# Redesigning an antibody Fv against Cx9C motif-containing protein 4

The target was mitochondrial Cx9C motif-containing protein 4 from leotiomyceta: MEENACHPQACAIQDCLSKSNYNEDKCKRQIDALYECCNTFYQQHGDNASSVSCPKAGLLRLKMKQRGLEK

The starting Fv, with each chain numbered sequentially, was: VH: EVQLVQSGAEVKKPGESLKISCKGSGYNFLLYWFGWVRQMPGKGLEWMGLIMPHKLNAEYSPSFQGQVTISADKSITTAYLQWSSLKASDTAMYYCARWGLFISFGFDSWGQGTLVTVSS VL: DIVMTQTPLSSPVTLGQPASISCRSSQSLQSKDYDKYLSWLQQRPGQPPRLLIYEVSEPYSGVPDRFSGSGAGTDFTLKISRVEAEDVGVYYCMQGRPIPITFGGGTKVEIK

The predicted pose of the binder on its target:
């Protein structure tokens, strides 16, 4: 049974990319929202939890650091 | 362990149809797009297209639009590349690769390749 | 479409010596949010490509520290600090945004 955490945020990214000819620059808000959602998910459930919409915790932290979203 | 396992080598004649496959395992299918990359004998890499597993829609390189069909079956985590009528110029190695998250990560895992030989 | 231009086409190198590979893009590969859309791939003879470096300078898992990437904007470099026999192969730079995804023409590294 898979965790469905952050599924709306993942869908929002797909919708934005489809509308912007796959230009990630136009979808920054949606991407950051997914990373924030996934970060909260791992804080609540531990790094060994999983969601179909989230990268693994280590990669998530790398991407958040690179994007200036780390706390 | 992440694995992308492709279907076996094919020897075909011009005009025949073909569908080759790439099965992904060991990761979350919805987080990674599947891409197909052609390498003609002795040549470099050419991106053919991607398929997005969330909505199962495909995007094609302009050079390959209308020449092939990219599809997937999420229930078995498998992507496909398909020709309705092969040409001798389709002789090449075909790789599947997964694109890391929806963002700039790149092709971080590759299948072993499927050699397609099309000759009379 | 973003054109990726690699030099040199071939790089014969003495074992244990450095190699340097250049990649130039026709447009900047850096976003306003400092995301960097340049990767390096290695293809050893008879093998599929593998990811070496992503986001210009970040080594992928399992990549030896003798490989390093640098650059910004439109000019990028892959360096191998001390070439080993296993490093023989073709190296490609790649950009992944916007689509279509495009590759450099490749640089063959070989031992002379």
């Amino acid at each position: 049974m898979e965790e469905n955490a952050c599924h709306p945020q993942a869908c929002a990214i797909q919708d934005c990319l489809s509308k912007s000819n796959y230009n990630e620059d136009k979808c920054k808000r949606q991407i950051d929202a997914l990373y924030e959602c996934c970060n909260t998910f791992y804080q609540q459930h531990g790094d060994n939890a999983s969601s179909v919409s989230c990268p693994k915790a280590g990669l998530l932290r790398l991407k958040m650091k690179q994007r200036g979203l780390e706390k | 362990e992440v694995q992308l396992v492709q279907s076996g080598a094919e020897v075909k004649k011009p005009g025949e149809s073909l569908k080759i496959s790439c099965k992904g395992s060991g990761y979350n299918f919805l987080l990674y797009w599947f891409g197909w990359v052609r390498q003609m004998p002795g040549k470099g890499l050419e991106w053919m297209g991607l398929i997005m597993p969330h909505k199962l829609n495909a995007e094609y390189s302009p050079s390959f639009q209308g020449q092939v069909t990219i599809s997937a079956d999420k229930s078995i985590t498998t992507a496909y590349l398909q020709w309705s009528s092969l040409k001798a110029s389709d002789t090449a190695m075909y790789y599947c690769a997964r694109w890391g998250l929806f963002i700039s990560f790149g092709f971080d895992s590759w299948g072993q390749g499927t050699l397609v030989t099309v000759s009379s | 479409d973003i054109v990726m231009t690699q030099t040199p086409l071939s790089s014969p190198v003495t074992l244990g010596q450095p190699a340097s590979i250049s990649c130039r893009s026709s447009q900047s590969l850096q976003s306003k949010d400092y995301d960097k859309y340049l990767s390096w791939l290695q293809q050893r003879p008879g093998q599929p490509p593998r990811l070496l470096i992503y986001e210009v300078s970040e080594p992928y898992s399992g990549v030896p520290d003798r490989f390093s990437g640098s650059g910004a904007g439109t000019d990028f470099t892959l360096k191998i600090s001390r070439v080993e026999a296993e490093d023989v192969g073709v190296y490609y730079c790649m950009q992944g945004r916007p689509i279509p995804i495009t590759f450099g023409g490749g640089t063959k590294v070989e031992i002379k």

All structures and outcomes here were computed rather than measured, so every effect on binding is a prediction.

## CDR-H3 and the light-chain loops

In silico, heavy S104Y and F105Y with light E55I left affinity about unchanged. This candidate put two tyrosines in CDR-H3 and removed an acid from CDR-L2. Neither it nor the starting design could be placed reliably on the target, so there were no contacts to compare.

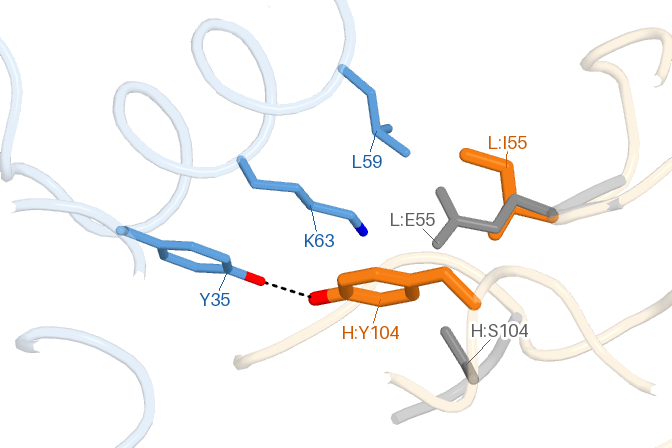
Heavy S104Y and light E55I near target Y35, L59 and K63, with the old binder overlaid on the new pose, old side chains gray, new ones orange and target residues blue. Throughout, dashed lines are the polar contacts of just the one model drawn; the description keeps to bonds found in a majority of the models.

The candidate with heavy I103M and light D35V and Y37L, set against the start, was predicted to be an equivalent binder. Making CDR-L1 greasier and a CDR-H3 side chain more flexible left the pose unsettled.

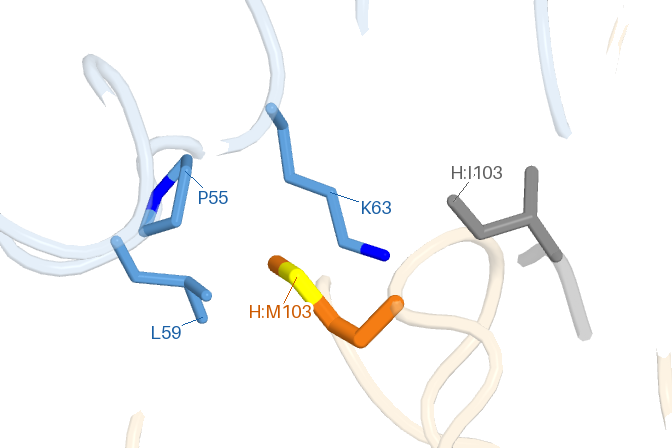
Heavy I103M near target P55, L59 and K63, with the old binder overlaid.

Predicted binding, given heavy S104G and light D35T and Y54R, stayed level. Glycine can loosen a loop, and the other two mutations made the light chain more positive, but no dependable docking emerged.

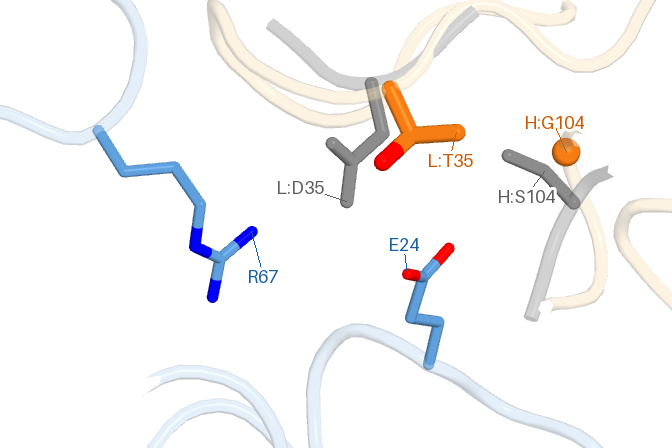
Light D35T and heavy S104G near target E24 and R67, with the old binder overlaid.

As for light S31N, it bound about the same in the model. An amide offered more hydrogen-bonding options than the CDR-L1 serine, but its partners remained uncertain.

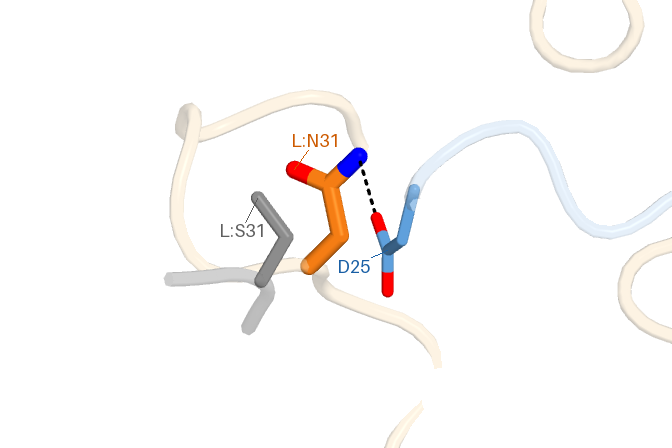
Light S31N beside target D25.

## CDR-H1, CDR-H2 and the light-chain flank

For heavy M52R and E59D with light R97K, expected binding was on par with the start. CDR-H2 gained a positive charge and a shorter acid, CDR-L3 exchanged one base for another, and the orientation stayed unresolved.

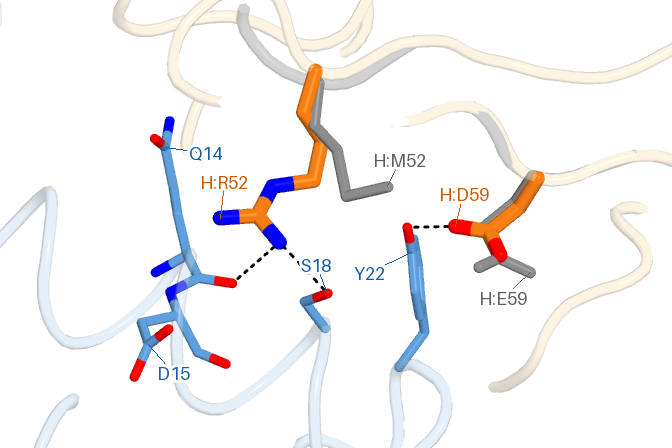
Heavy M52R and E59D near target Q14, D15, S18 and Y22, with the old binder overlaid.

The model estimated that heavy L30T did not change binding. A smaller, polar side chain in CDR-H1 gave no interface firm enough to interpret.

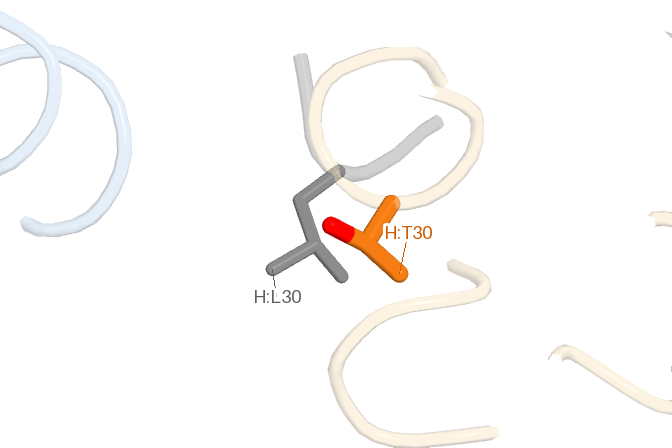
Heavy L30T with the old binder overlaid and no target residue close enough to draw.

In silico, heavy L30F left affinity where it was. An aromatic ring settled the pose no better than threonine had, and the start remained the best design so far.

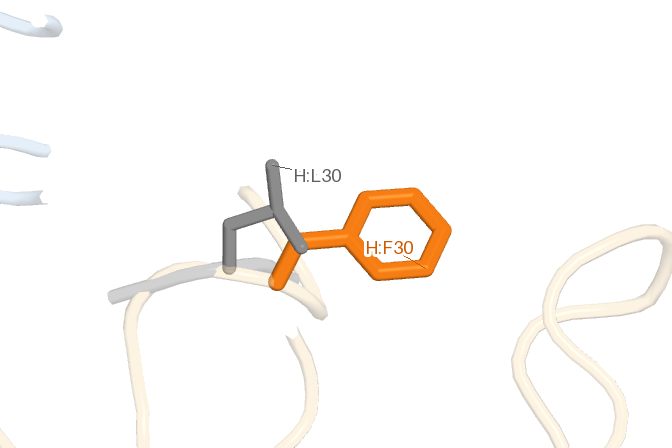
Heavy L30F with the old binder overlaid and no target residue within drawing range.

The candidate with heavy H54R and light D33Y and Y60F, set against the start, was a stronger predicted binder. It also had a credible pose. Heavy R54 packed against target C11 and formed a salt bridge with target D15, a job suited to arginine's reach and dependable charge. Light Y33 lay against target D25, K28 and R67, while light F60 made no lasting contact. The first two looked the likelier contributors, although neither was tested alone. All three mutations were carried forward.

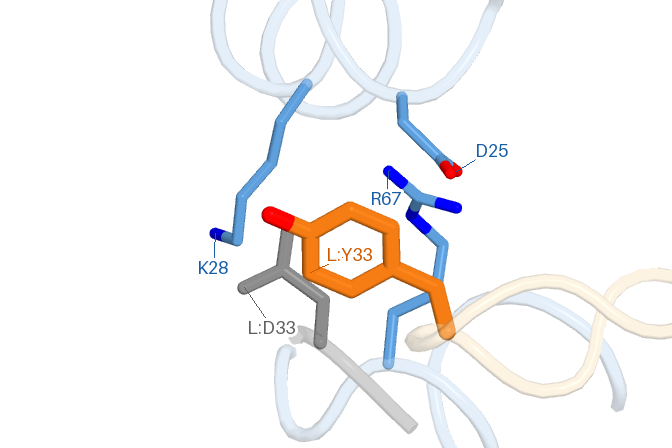
Light D33Y with target D25, K28 and R67.

Computed binding, given heavy Y32M and light Y33D and I99M, stayed level with the new best design. Heavy M32 lost the tyrosine's hydrogen bond to the target V52 backbone, and light M99 let go of target Y22. Light D33 still met target K28 but put its charge near target D25. These apparent losses did not explain the tie, though it hinted that light Y33 was dispensable. The mutations were not kept.

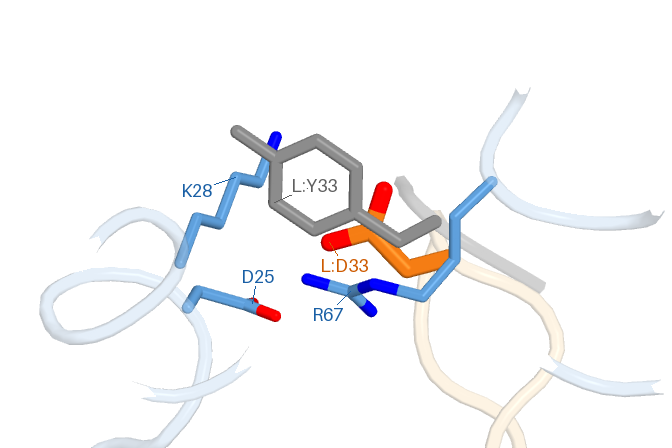
Light Y33D with target D25, K28 and R67.

As for heavy N57H and F105V with light R97E, that candidate bound worse in the model, and its pose became unreliable. Heavy N57 had only grazed the target, but heavy F105 had rested on target L59, and light R97 had formed a salt bridge with target D25. Shrinking the ring and facing one acid with another were both plausible causes.

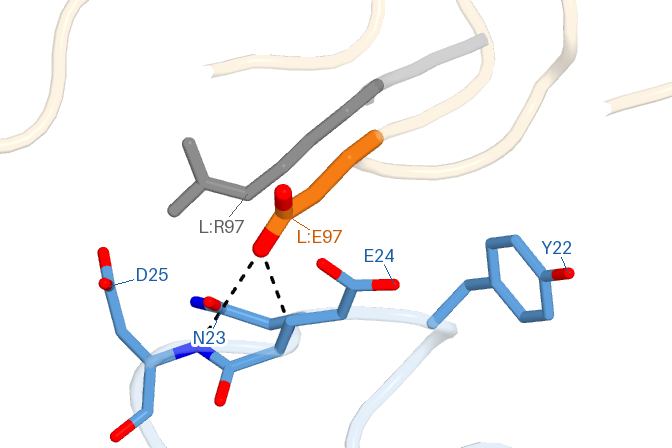
Light R97E near target Y22, N23, E24 and D25.

## The CDR2 loops and their neighbors

For light E58Q, expected binding was stronger than that of the best design so far, and the mutation was kept. The glutamate had brushed target L62, and the glutamine brushed both target L59 and L62, while light E55 lost its packing against target K63. Such marginal contacts did not account for the gain, though a neutral amide may sit more comfortably than a carboxylate beside leucines.

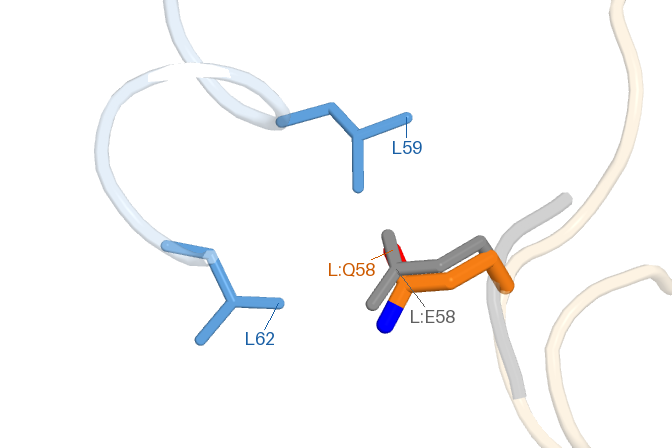
Light E58Q beside target L59 and L62.

The model estimated that heavy L31T, W33V and R54F together diminished binding. Heavy R54 had hydrogen-bonded to target Q14 and the C11 backbone and paired with target D15. Phenylalanine could do none of this and hardly reached the surface. Heavy V33 gave up the tryptophan's packing on target Q14, L17 and Y22, along with its hydrogen bond to that tyrosine. Heavy T31 lost target V52 but gained a backbone hydrogen bond to target Q14. New contacts from heavy M52 to target Y22 and from light R97 to target E24 apparently could not compensate.

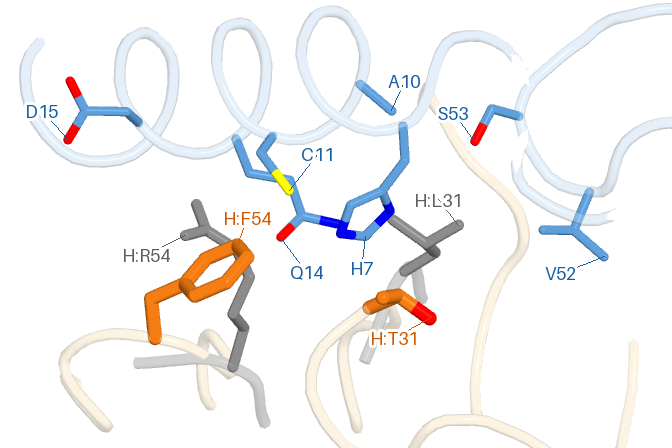
Heavy L31T and R54F with target H7, C11, Q14, D15 and V52.

In silico, heavy N28L and R54S with light Y54I lowered affinity, and the Fv no longer docked convincingly. Heavy N28 had been peripheral, whereas light Y54, a framework residue, had leaned on target L59. Serine was presumably too short, as well as uncharged, to sustain the network of heavy R54. Both candidates that removed this arginine had now fared worse, though each carried other mutations.

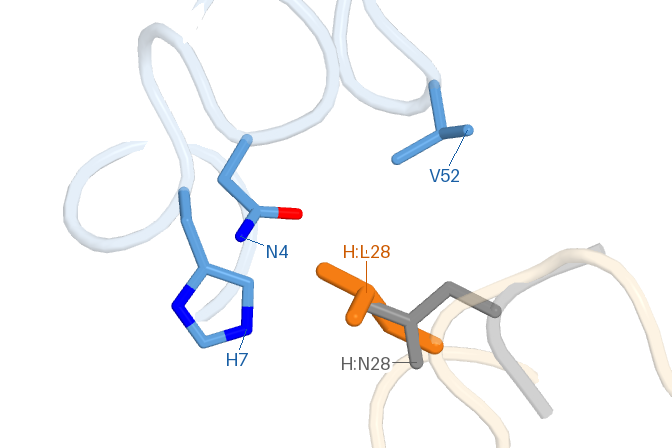
Heavy N28L near target N4, H7 and V52.

## The CDR1 loops and their neighbors

The candidate with heavy N28A and N57L and light D35V, set against the best design so far, was a stronger predicted binder and replaced it. Heavy A28 settled against target V52, which the asparagine had only skimmed, and heavy L57 stayed marginal near target S18. Light D35 had formed salt bridges with target K63 and R67 but also sat close to the acidic target E24. Valine removed both the attraction and the repulsion. That trade may have helped, but its effect could not be separated from the heavy-chain changes.

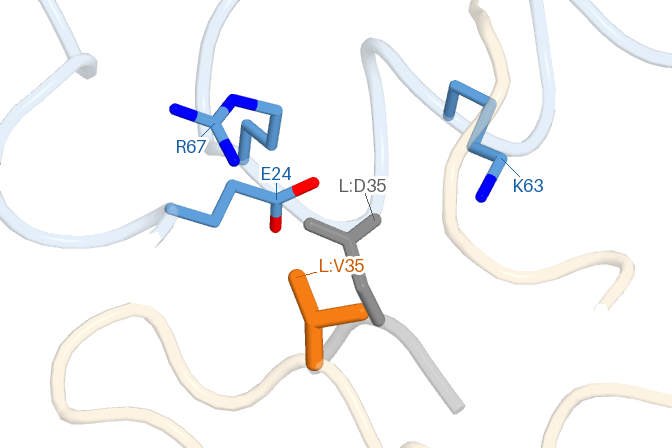
Light D35V with target E24, K63 and R67.

Predicted binding, given heavy L30T and light K32D and I99L, dropped. Heavy T30 preserved the backbone hydrogen bond to target Q14. Light D32 lost the lysine's contact with target D25, as might happen between two acids, and light Y33 came off the same residue. Light L99 held target Y22 but lost target N21. Thinner light-chain packing was a possible cause, with no single mutation clearly responsible.

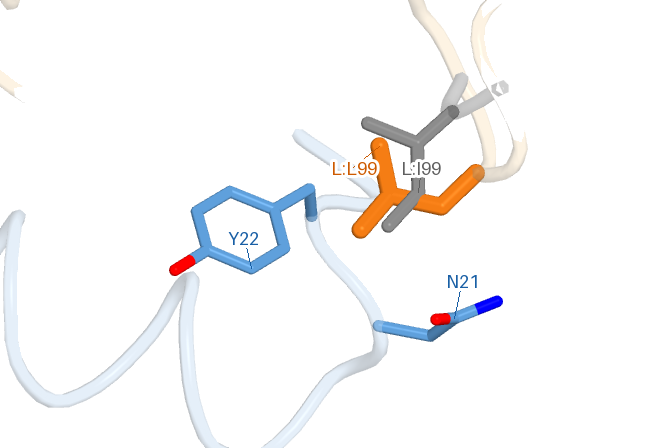
Light I99L with target N21 and Y22.

As for light S31N, tried alone on this newer background, it bound worse in the model. Serine had scarcely reached target D25, whereas asparagine packed against it and made a hydrogen bond. Meanwhile light Y33 lost its packing there, so in this setting the new bond may have cost more than it returned.

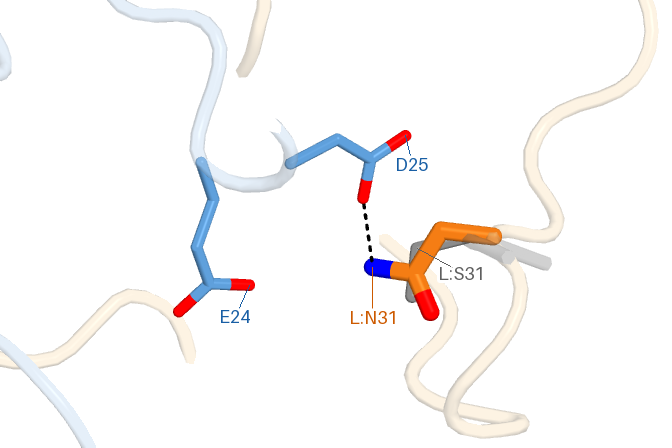
Light S31N with target E24 and D25.

For heavy W33L with light S31N and K32D, expected binding was stronger than that of the best design so far, and all three were kept. Light N31 again bonded to target D25, and light D32 again had no stable partner. Heavy L33 still packed against target Y22 but lost the hydrogen bond to it and the contacts with target Q14 and L17. Heavy M52 gained packing on target S18 and Y22, as did heavy R54 on target Q14. Heavy W99, L101 and F102 lost contacts with target Y22, A10 and P55, respectively. The smaller leucine may have let CDR-H2 sit closer. However, it was never tested alone, and valine there had been part of a losing candidate.

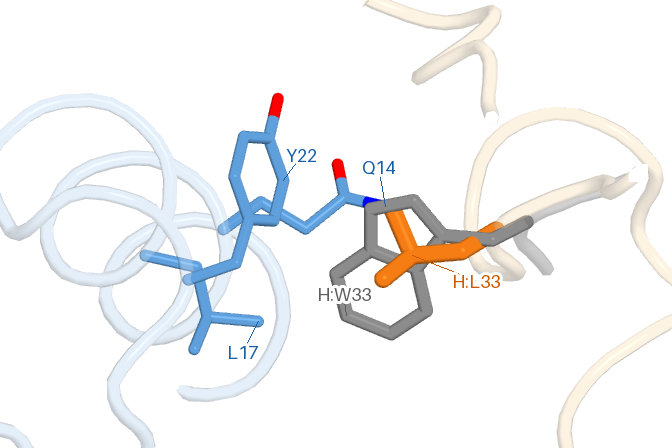
Heavy W33L with target Q14, L17 and Y22.

## The interface as a whole

That candidate was the best overall. It carried heavy N28A, W33L, H54R and N57L, and light S31N, K32D, D33Y, D35V, E58Q and Y60F. Its predicted binding was far better than the start's, although the modelled interface was only moderately certain.

Its sequence was: VH: EVQLVQSGAEVKKPGESLKISCKGSGYAFLLYLFGWVRQMPGKGLEWMGLIMPRKLLAEYSPSFQGQVTISADKSITTAYLQWSSLKASDTAMYYCARWGLFISFGFDSWGQGTLVTVSS VL: DIVMTQTPLSSPVTLGQPASISCRSSQSLQNDYYVKYLSWLQQRPGQPPRLLIYEVSQPFSGVPDRFSGSGAGTDFTLKISRVEAEDVGVYYCMQGRPIPITFGGGTKVEIK

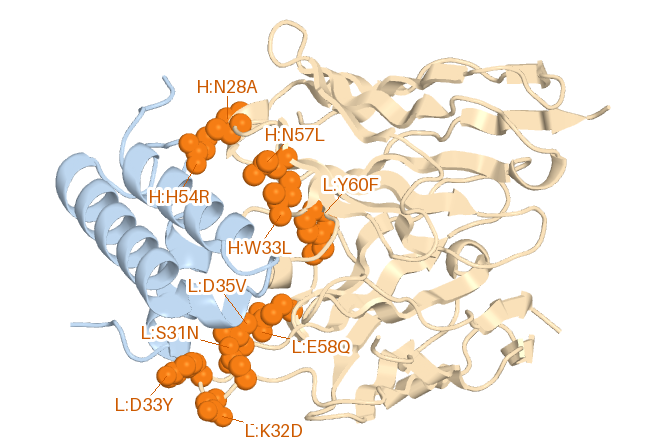
The final complex, with the target pale blue, the binder pale orange and side chains that differ from the start as orange spheres.

The predictions favored positive, hydrogen-bonding side chains along the target helix from C11 to S18, with heavy R54 and K55 both pairing with target D15. They favored mostly nonpolar packing around target Y22, from heavy L33, L50, M52 and I103 and light I99. Target D25 took a salt bridge from light R97 and hydrogen bonds from light N31 and Y37.

In CDR-H3, the favored design kept its aromatic rings, with heavy F102 against target I13, I31, L34 and Y35, and heavy F105 against target L59 and K63. Heavy I103 and S104 added backbone hydrogen bonds to target E24, and light E55 paired with target K63. These roles rested on modelled contacts rather than isolated mutations. At the rim, the predictions preferred a neutral amide at light 58 and, as part of a group, small nonpolar residues at heavy 28 and light 35.

They disfavored combinations that removed heavy R54, or that reversed light R97 while shrinking heavy F105. They also argued against judging a mutation by one new hydrogen bond, since light S31N was neutral, harmful or part of an improvement depending on the residues around it.